# Reshaping a nanobody against a Clostridium transporter

The nanobody covered a patch of a Clostridium transporter made of β-strands and loops, where hydrophobic side chains lay beside acidic ones and a stretch near the N-terminus offered its backbone for hydrogen bonding.

Target sequence: MGNLISPSPISAPPNSIPSKSRGYNNIDLTGVNINGNALKGLMFKPIYMWLRDGTEFWCWISYIFSPHLGGFMWDGFRWINFEVDLRKIDVYSD

Starting nanobody: QVQLQESGGGLVQAGGSLRLSCAASGYTDPRTRFAWYRQAPGKEREFVAAISDDGDTNYADSVKGRFTISRDNAKNTVYLQMNSLKPEDTAVYYCAATVLTRSILAYYWGQGTQVTVSS

Modelled complex:
Amino acid sequence: MGNLISPSPISAPPNSIPSKSRGYNNIDLTGVNINGNALKGLMFKPIYMWLRDGTEFWCWISYIFSPHLGGFMWDGFRWINFEVDLRKIDVYSD
Amino acid sequence: QVQLQESGGGLVQAGGSLRLSCAASGYTDPRTRFAWYRQAPGKEREFVAAISDDGDTNYADSVKGRFTISRDNAKNTVYLQMNSLKPEDTAVYYCAATVLTRSILAYYWGQGTQVTVSS
Repeated sequence: MGNLISPSPISAPPNSIPSKSRGYNNIDLTGVNINGNALKGLMFKPIYMWLRDGTEFWCWISYIFSPHLGGFMWDGFRWINFEVDLRKIDVYSD
Repeated sequence: QVQLQESGGGLVQAGGSLRLSCAASGYTDPRTRFAWYRQAPGKEREFVAAISDDGDTNYADSVKGRFTISRDNAKNTVYLQMNSLKPEDTAVYYCAATVLTRSILAYYWGQGTQVTVSS
């Protein structure tokens, strides 16, 4: 029996950025989705994220500890550490 | 924050060349990284090229050997030299910046410049 190892990103993200209109809205109706449960199914793979301030990036979710999630984001050359408040997320897509 | 304005787009025949510019203004951290993306009608926006603060470059396979990204830090400007253009390169080209601040890491986008390559 082999040891389980937490997945980490080893490859660059896809070249193509998903359309925002086809993404999932991060519904924050007075904190209903503040726990990030809908995002748990998208952990450990590249996903594209749009924040409410208009910024966007590829990321890789390694943990969700409400009210934050974190892991890695792509800076154009490597995956670097990041963390974001769940309330700042607008749309996400795989 | 960072503001990006692209220029240099236009109509060119296949086999021709264009040089795109992206003027960056506002607060610019020395570690800011830049990239070019493009979006053709009916397609998703796709990566073209990136340049780091140290001058390292990265290119999509479809443009390697034909496109060159560069930067002039004195002018806060990023360039994309596009040679041997093909009709498939027709798209709106967007400049992007990745900025690491004390609070967040964020991508910033310009408004885009149209490149049209006729056969």

Numbering is sequential along each chain and follows no antibody scheme. At the start, the nanobody's framework held target N15 and I17, CDR2 gathered around target F77, and R33 of CDR1 paired with target D75. CDR3 lay across the strands, meeting target T55, E56, F57, M73, W74 and I80.

None of these nanobodies was made or assayed; all structures and binding effects are predictions. Each mutant was built on the best design so far, called the baseline, and compared with it.

## Mutant 1: D56→N + N58→R + I104→L

In CDR2, D56 grazed target F77 and N58 rested against it, while I104 in CDR3 had no steady partner. The mutant outperformed the starting design in silico by a wide margin and became the baseline.

R58 kept the F77 contact and added a hydrogen bond to the backbone of target G76, while N56 remained peripheral. L104 reached target F82, and framework E44 gained a salt bridge to target R22. The new backbone bond and hydrophobic contact could both have helped, but their shares could not be separated.

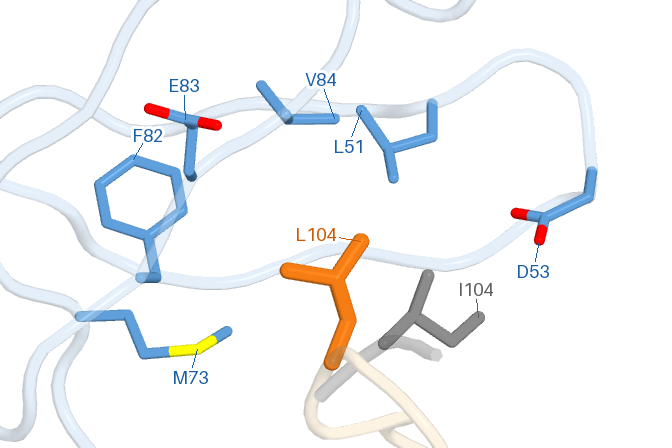
The I104→L swap, with the old side chain in gray, the new one in orange, and target residues including M73 and F82 in blue. Here and below, any dashes link polar atoms that lie close in one sampled model; only those that persist from model to model count as bonds in the text.

## Mutant 2: S52→D + R58→G

Both CDR2 residues leaned on target F77, and R58 also bonded to target G76. Predicted binding was far weaker, so the baseline stood.

The mutant could not be placed reliably on the target. Glycine has no side chain to make arginine's contacts, and aspartate put a charge beside an aromatic ring; either might have unsettled the loop.

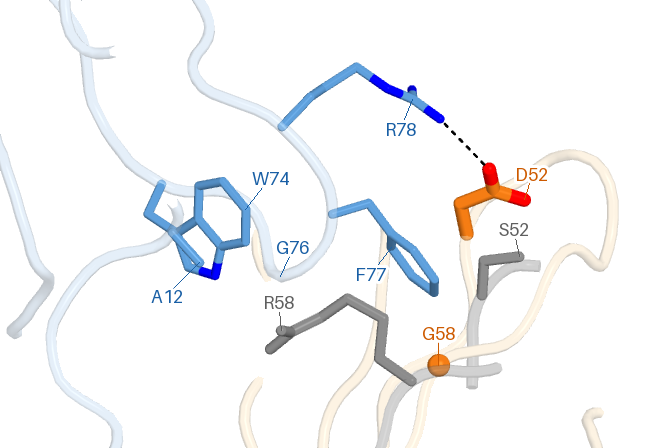
R58→G and S52→D, shown with target G76, F77 and R78.

## Mutant 3: R102→G + Y107→I

Within CDR3, R102 made no lasting contact, whereas Y107 lay against target E56 and F57 and hydrogen-bonded to the backbone of target W74. The pair was computed to be favorable and was carried forward.

I107 kept the packing without the hydrogen bond, G102 stayed free, and the salt bridge from binder E44 to target R22 disappeared. These contacts did not explain the gain, though glycine may have let the loop settle more easily.

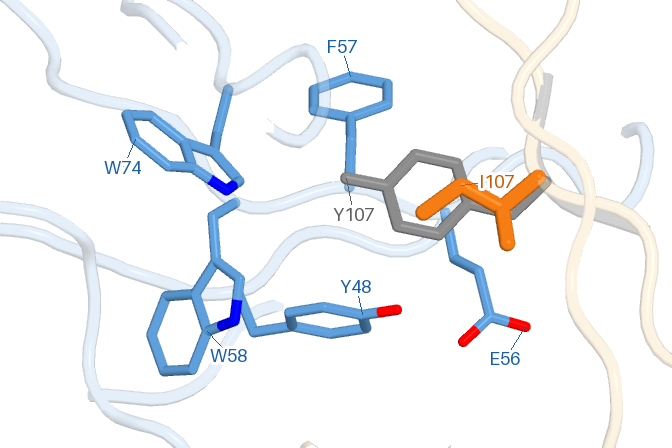
Y107→I beside target E56, F57 and W74.

## Mutant 4: T98→I + L100→R

T98 in CDR3 only brushed target D75, and nearby L100 had no stable contact. This mutant was expected to be a stronger binder and replaced the baseline.

I98 sat more fully against D75, while R100 just reached target I80. Isoleucine retains threonine's branched shape but is larger, so it may have filled a gap. Even an acidic residue offers carbon atoms for such packing.

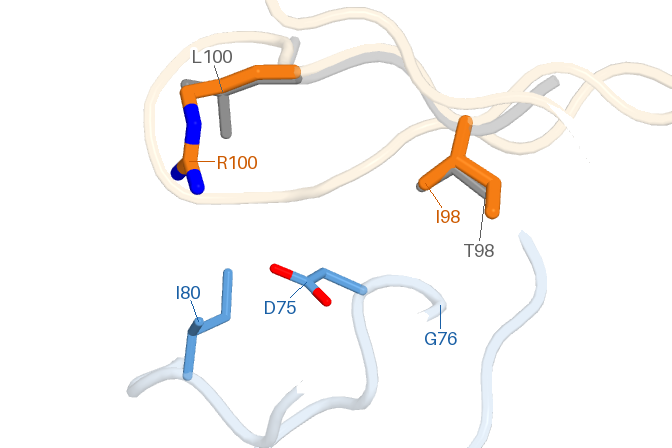
T98→I and L100→R with target D75, G76 and I80.

## Mutant 5: I51→M + R58→V + I98→Q

In CDR2, I51 skimmed target F77 and R58 engaged target G76 and F77; in CDR3, I98 pressed on target D75. The combination was computed to be strongly unfavorable and was dropped.

No dependable bound structure emerged. Valine's side chain cannot donate arginine's hydrogen bond, and a second large setback involving position 58 cast suspicion there, although the other swaps could have contributed.

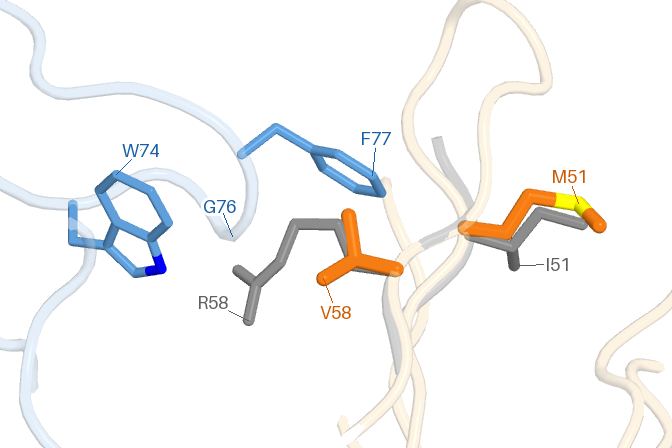
R58→V and I51→M near target W74, G76 and F77, with the mutant laid onto the baseline's pose.

## Mutant 6: S52→G + L104→F

S52 in CDR2 adjoined target F77, and L104 in CDR3 by now contacted both target M73 and F82. The mutant underperformed in silico, leaving the baseline in place.

G52 retained only a faint contact with F77. F104 kept M73 and reached target L51, E83 and V84, but lost F82. Touching more residues need not mean fitting better: the ring may have suited this spot less than leucine, or glycine may have loosened CDR2.

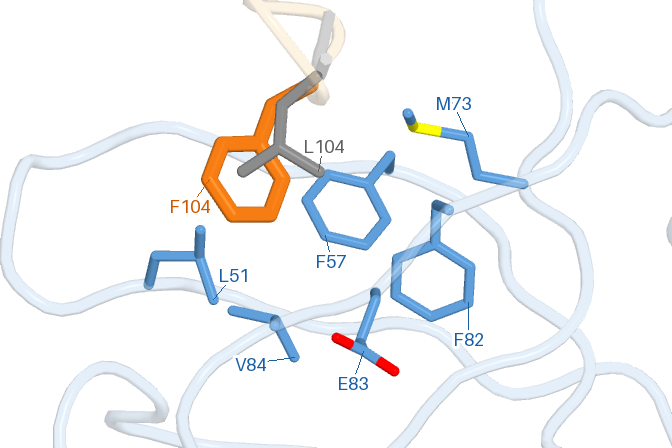
L104→F among target L51, M73, F82, E83 and V84.

## Mutant 7: S52→W + T57→L

These CDR2 positions both bordered target F77, S52 closely and T57 marginally. A much weaker binder was expected from this pair, and neither swap was kept.

The binding orientation was too uncertain to assign contacts. Tryptophan plausibly crowded F77 in a space that had held a small serine, though an effect of L57 could not be excluded.

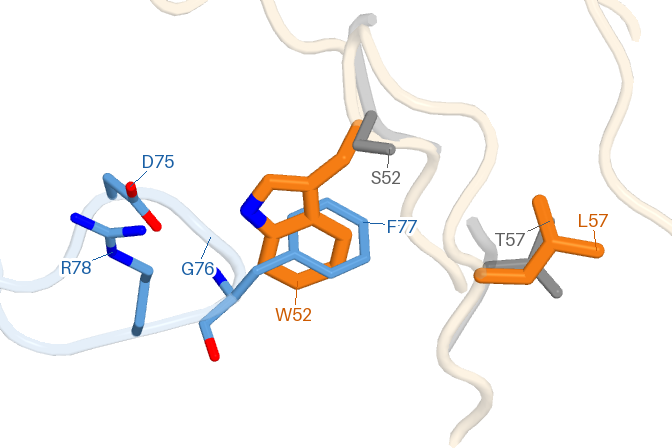
S52→W and T57→L near target G76, F77 and R78, with the mutant superimposed on the baseline's pose.

## Mutant 8: R33→I + T101→R

R33 in CDR1 lay against target D75 and F77 and formed a salt bridge with D75. T101 in CDR3 had no consistent partner. Predicted binding was stronger, and this mutant became the baseline.

I33 preserved both packing contacts without the charge, while R101 formed a salt bridge with target D53. Charged groups pay a price for shedding water, so a nonpolar residue may have suited the space beside F77 better. The new bridge could equally have supplied the gain.

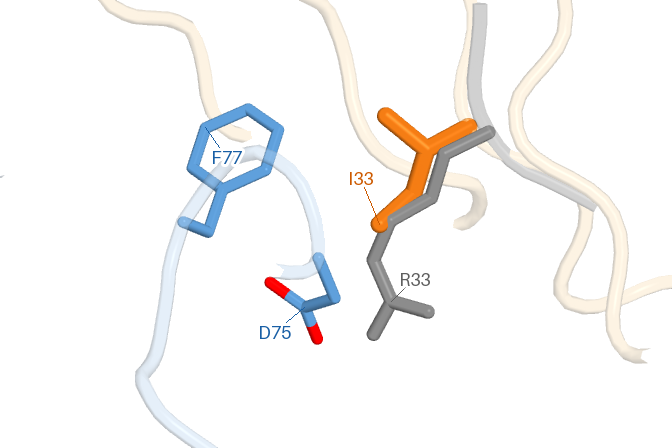
R33→I next to target D75 and F77.

## Mutant 9: I98→H + I107→R

These CDR3 isoleucines each rested on an acidic target residue, I98 on D75 and I107 on E56. Replacing them was computed to be unfavorable, so both stayed.

H98 traded its packing for a hydrogen bond to the D75 backbone, and R107 kept E56 while bonding to target Y48. The new bonds may not have repaid the cost of taking polar groups out of water.

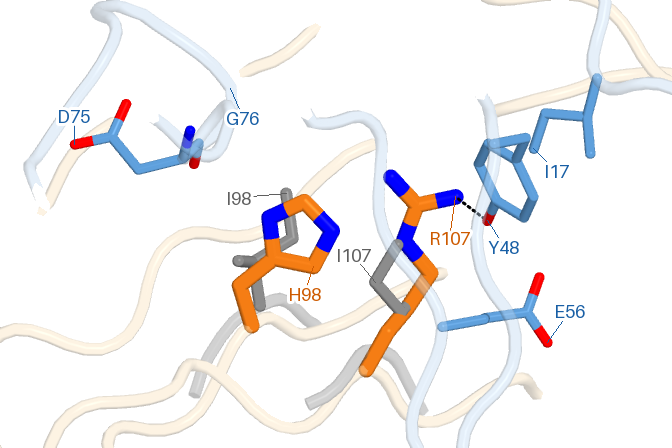
I107→R and I98→H with target Y48, E56 and D75.

## Mutant 10: I33→R + S103→Y

I33 in CDR1 contacted target D75 and F77, while S103 in CDR3 grazed target M73. This mutant underperformed the baseline in silico and was set aside.

R33 recovered its salt bridge to D75, and Y103 engaged M73 no more than serine had. The result fit a preference for isoleucine at position 33, with the caveat that the bulky tyrosine might have carried its own cost.

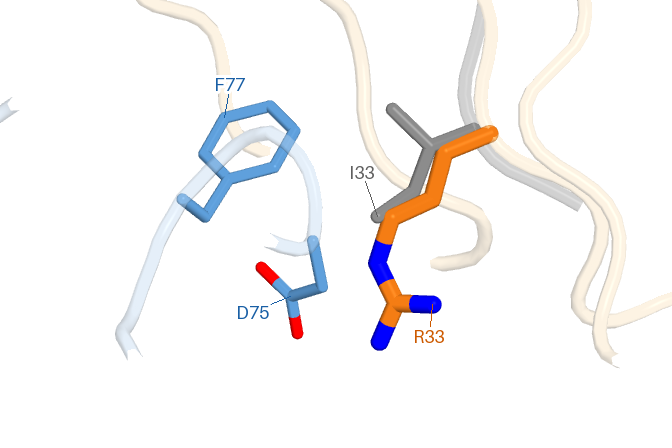
I33→R alongside target D75 and F77.

## Mutant 11: S52→N + N56→S

In CDR2, S52 sat against target F77 and N56 lay at its fringe. Predicted binding was essentially unchanged, and the baseline was retained.

N52 and S56 reproduced the earlier contacts, suggesting that both positions tolerated exchanges among small polar residues.

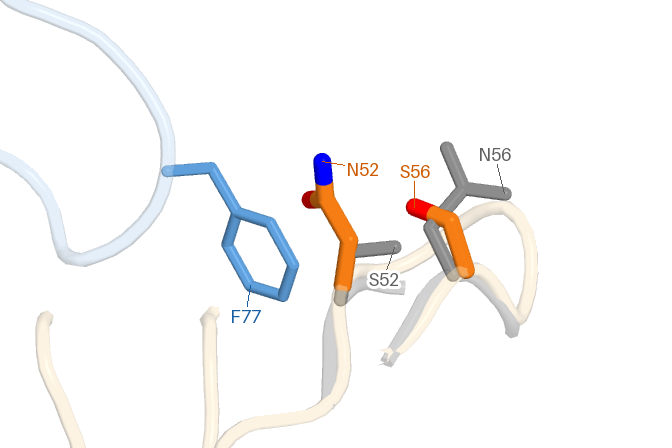
S52→N and N56→S around target F77.

## Mutant 12: D29→T + S52→D

D29 in CDR1 had no regular contact with the target, while S52 in CDR2 met target F77. The swaps were computed to be about neutral and were not adopted.

T29 remained unengaged, D52 kept the F77 contact, and binder L105 gained a backbone hydrogen bond to target T55. Since aspartate was tolerated here, R58→G became the likelier cause of mutant 2's setback, although the baseline had changed in between.

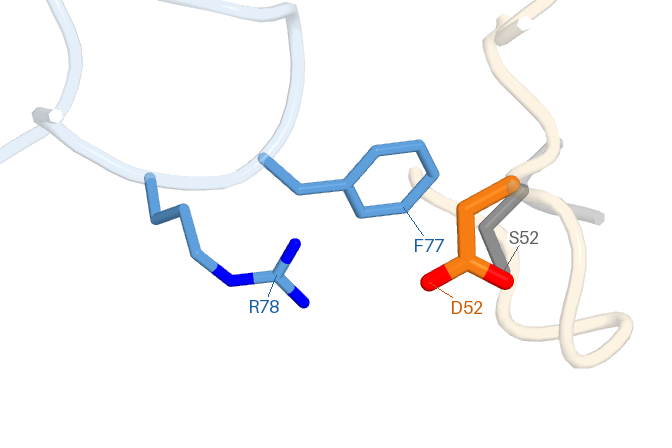
S52→D with target F77 and R78.

## Mutant 13: N56→T + L105→N

N56 in CDR2 lightly brushed target F77, and L105 in CDR3 nestled among target M73, D75 and I80. The mutant was expected to be a weaker binder, so the baseline held.

T56 made fuller contact with F77, but N105 kept only M73. Asparagine is close to leucine in size yet polar, and the lost packing on this largely hydrophobic patch was the probable cost.

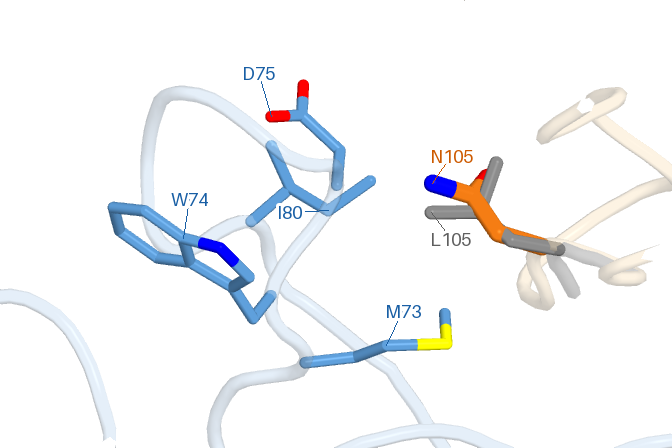
L105→N amid target M73, W74, D75 and I80.

## Mutant 14: R58→L + I107→Y

R58 in CDR2 bonded to the backbone of target G76 and lay along target F77; I107 in CDR3 touched target E56. In silico, the mutant underperformed severely and was discarded.

L58 kept F77 but lost the hydrogen bond. Y107 contacted target Y48, E56 and F57 and bonded to the backbone of target W74, while framework W109 lost its bond to E56. Tyrosine had been present in earlier baselines, so losing arginine seemed the larger problem, though both swaps may have hurt.

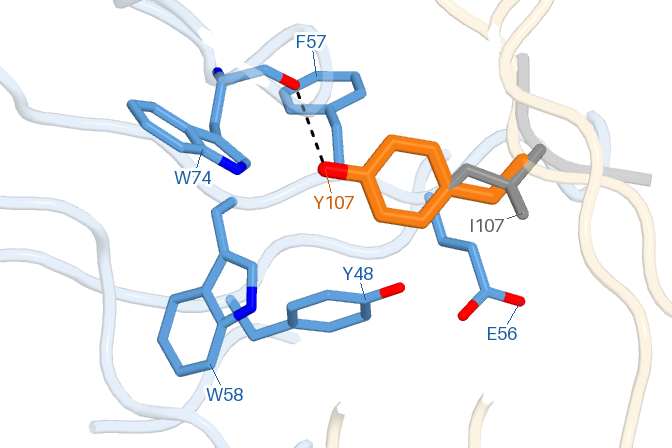
I107→Y with target Y48, E56, F57 and W74.

## Mutant 15: I33→L + A50→T

I33 in CDR1 and A50 in CDR2 both flanked target F77, with I33 also meeting target D75. Predicted binding was weaker, and the baseline was kept.

L33 and T50 had the same partners as before, so the contacts offered no explanation. The space around F77 may have been sensitive to altered branching or added bulk.

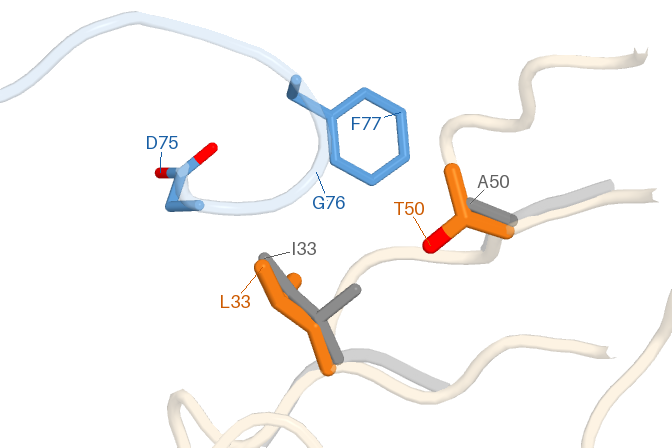
I33→L and A50→T beside target D75, G76 and F77.

## Mutant 16: R100→F + A106→S

Both CDR3 residues made glancing contacts, R100 with target I80 and A106 with target T55. The mutant performed on a par with the baseline in silico and was not carried forward.

F100 and S106 each settled more closely against the same partner. These positions probably lay at the rim, where closer contact added little.

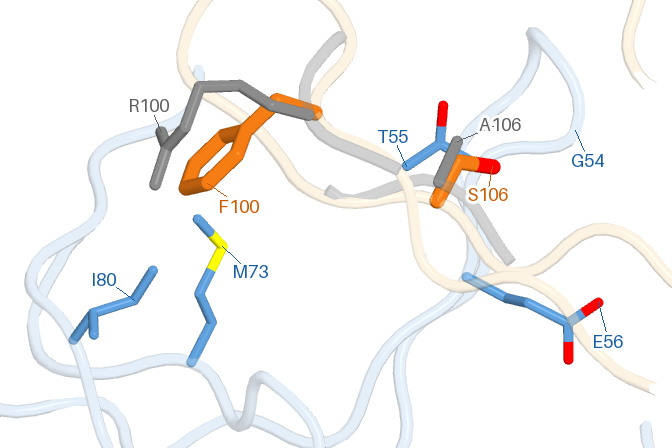
R100→F and A106→S with target T55, M73 and I80.

## The resulting nanobody

Mutant 8 was the best design overall, with far stronger predicted binding than the start and a confidently modelled interface. It combined the swaps of mutants 1, 3, 4 and 8: R33→I + D56→N + N58→R + T98→I + L100→R + T101→R + R102→G + I104→L + Y107→I.

Final sequence: QVQLQESGGGLVQAGGSLRLSCAASGYTDPRTIFAWYRQAPGKEREFVAAISDDGNTRYADSVKGRFTISRDNAKNTVYLQMNSLKPEDTAVYYCAAIVRRGSLLAIYWGQGTQVTVSS

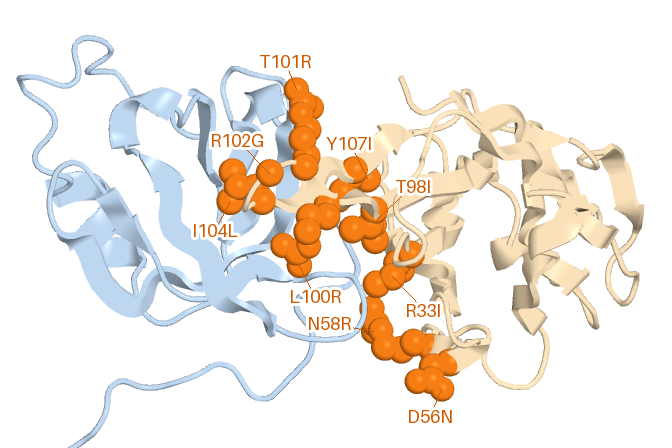
The whole final complex, with the target in pale blue, the nanobody in pale orange, and side chains that differ from the start as orange spheres.

## What this target wants from a binder

The predictions favored a close fit around the target's D75–G76–F77 loop: isoleucine at binder positions 33 and 98, alanine at 50, a small polar residue at 52, and arginine at 58 to reach the G76 backbone. On the target's strands, they favored aliphatic side chains, with binder L104 against M73 and F82, binder L105 against M73 and I80, and binder I107 against E56. Binder R101 supplied a positive charge for target D53.

The framework, never varied, completed the interface. Its R45 and F47 made backbone bonds to target I17 and N15, its Y37, E44 and W109 surrounded target I17, and W109 bonded to target E56.

Because swaps always came in groups, the lessons for single positions remain inferences. The predictions argued most strongly against replacing binder R58, and also against great bulk at 52 or polar replacements at 98, 105 and 107. Binder positions 29, 56, 100 and 106 appeared more forgiving. An added hydrogen bond or salt bridge was no guarantee of stronger predicted binding when it displaced a well-fitting nonpolar side chain.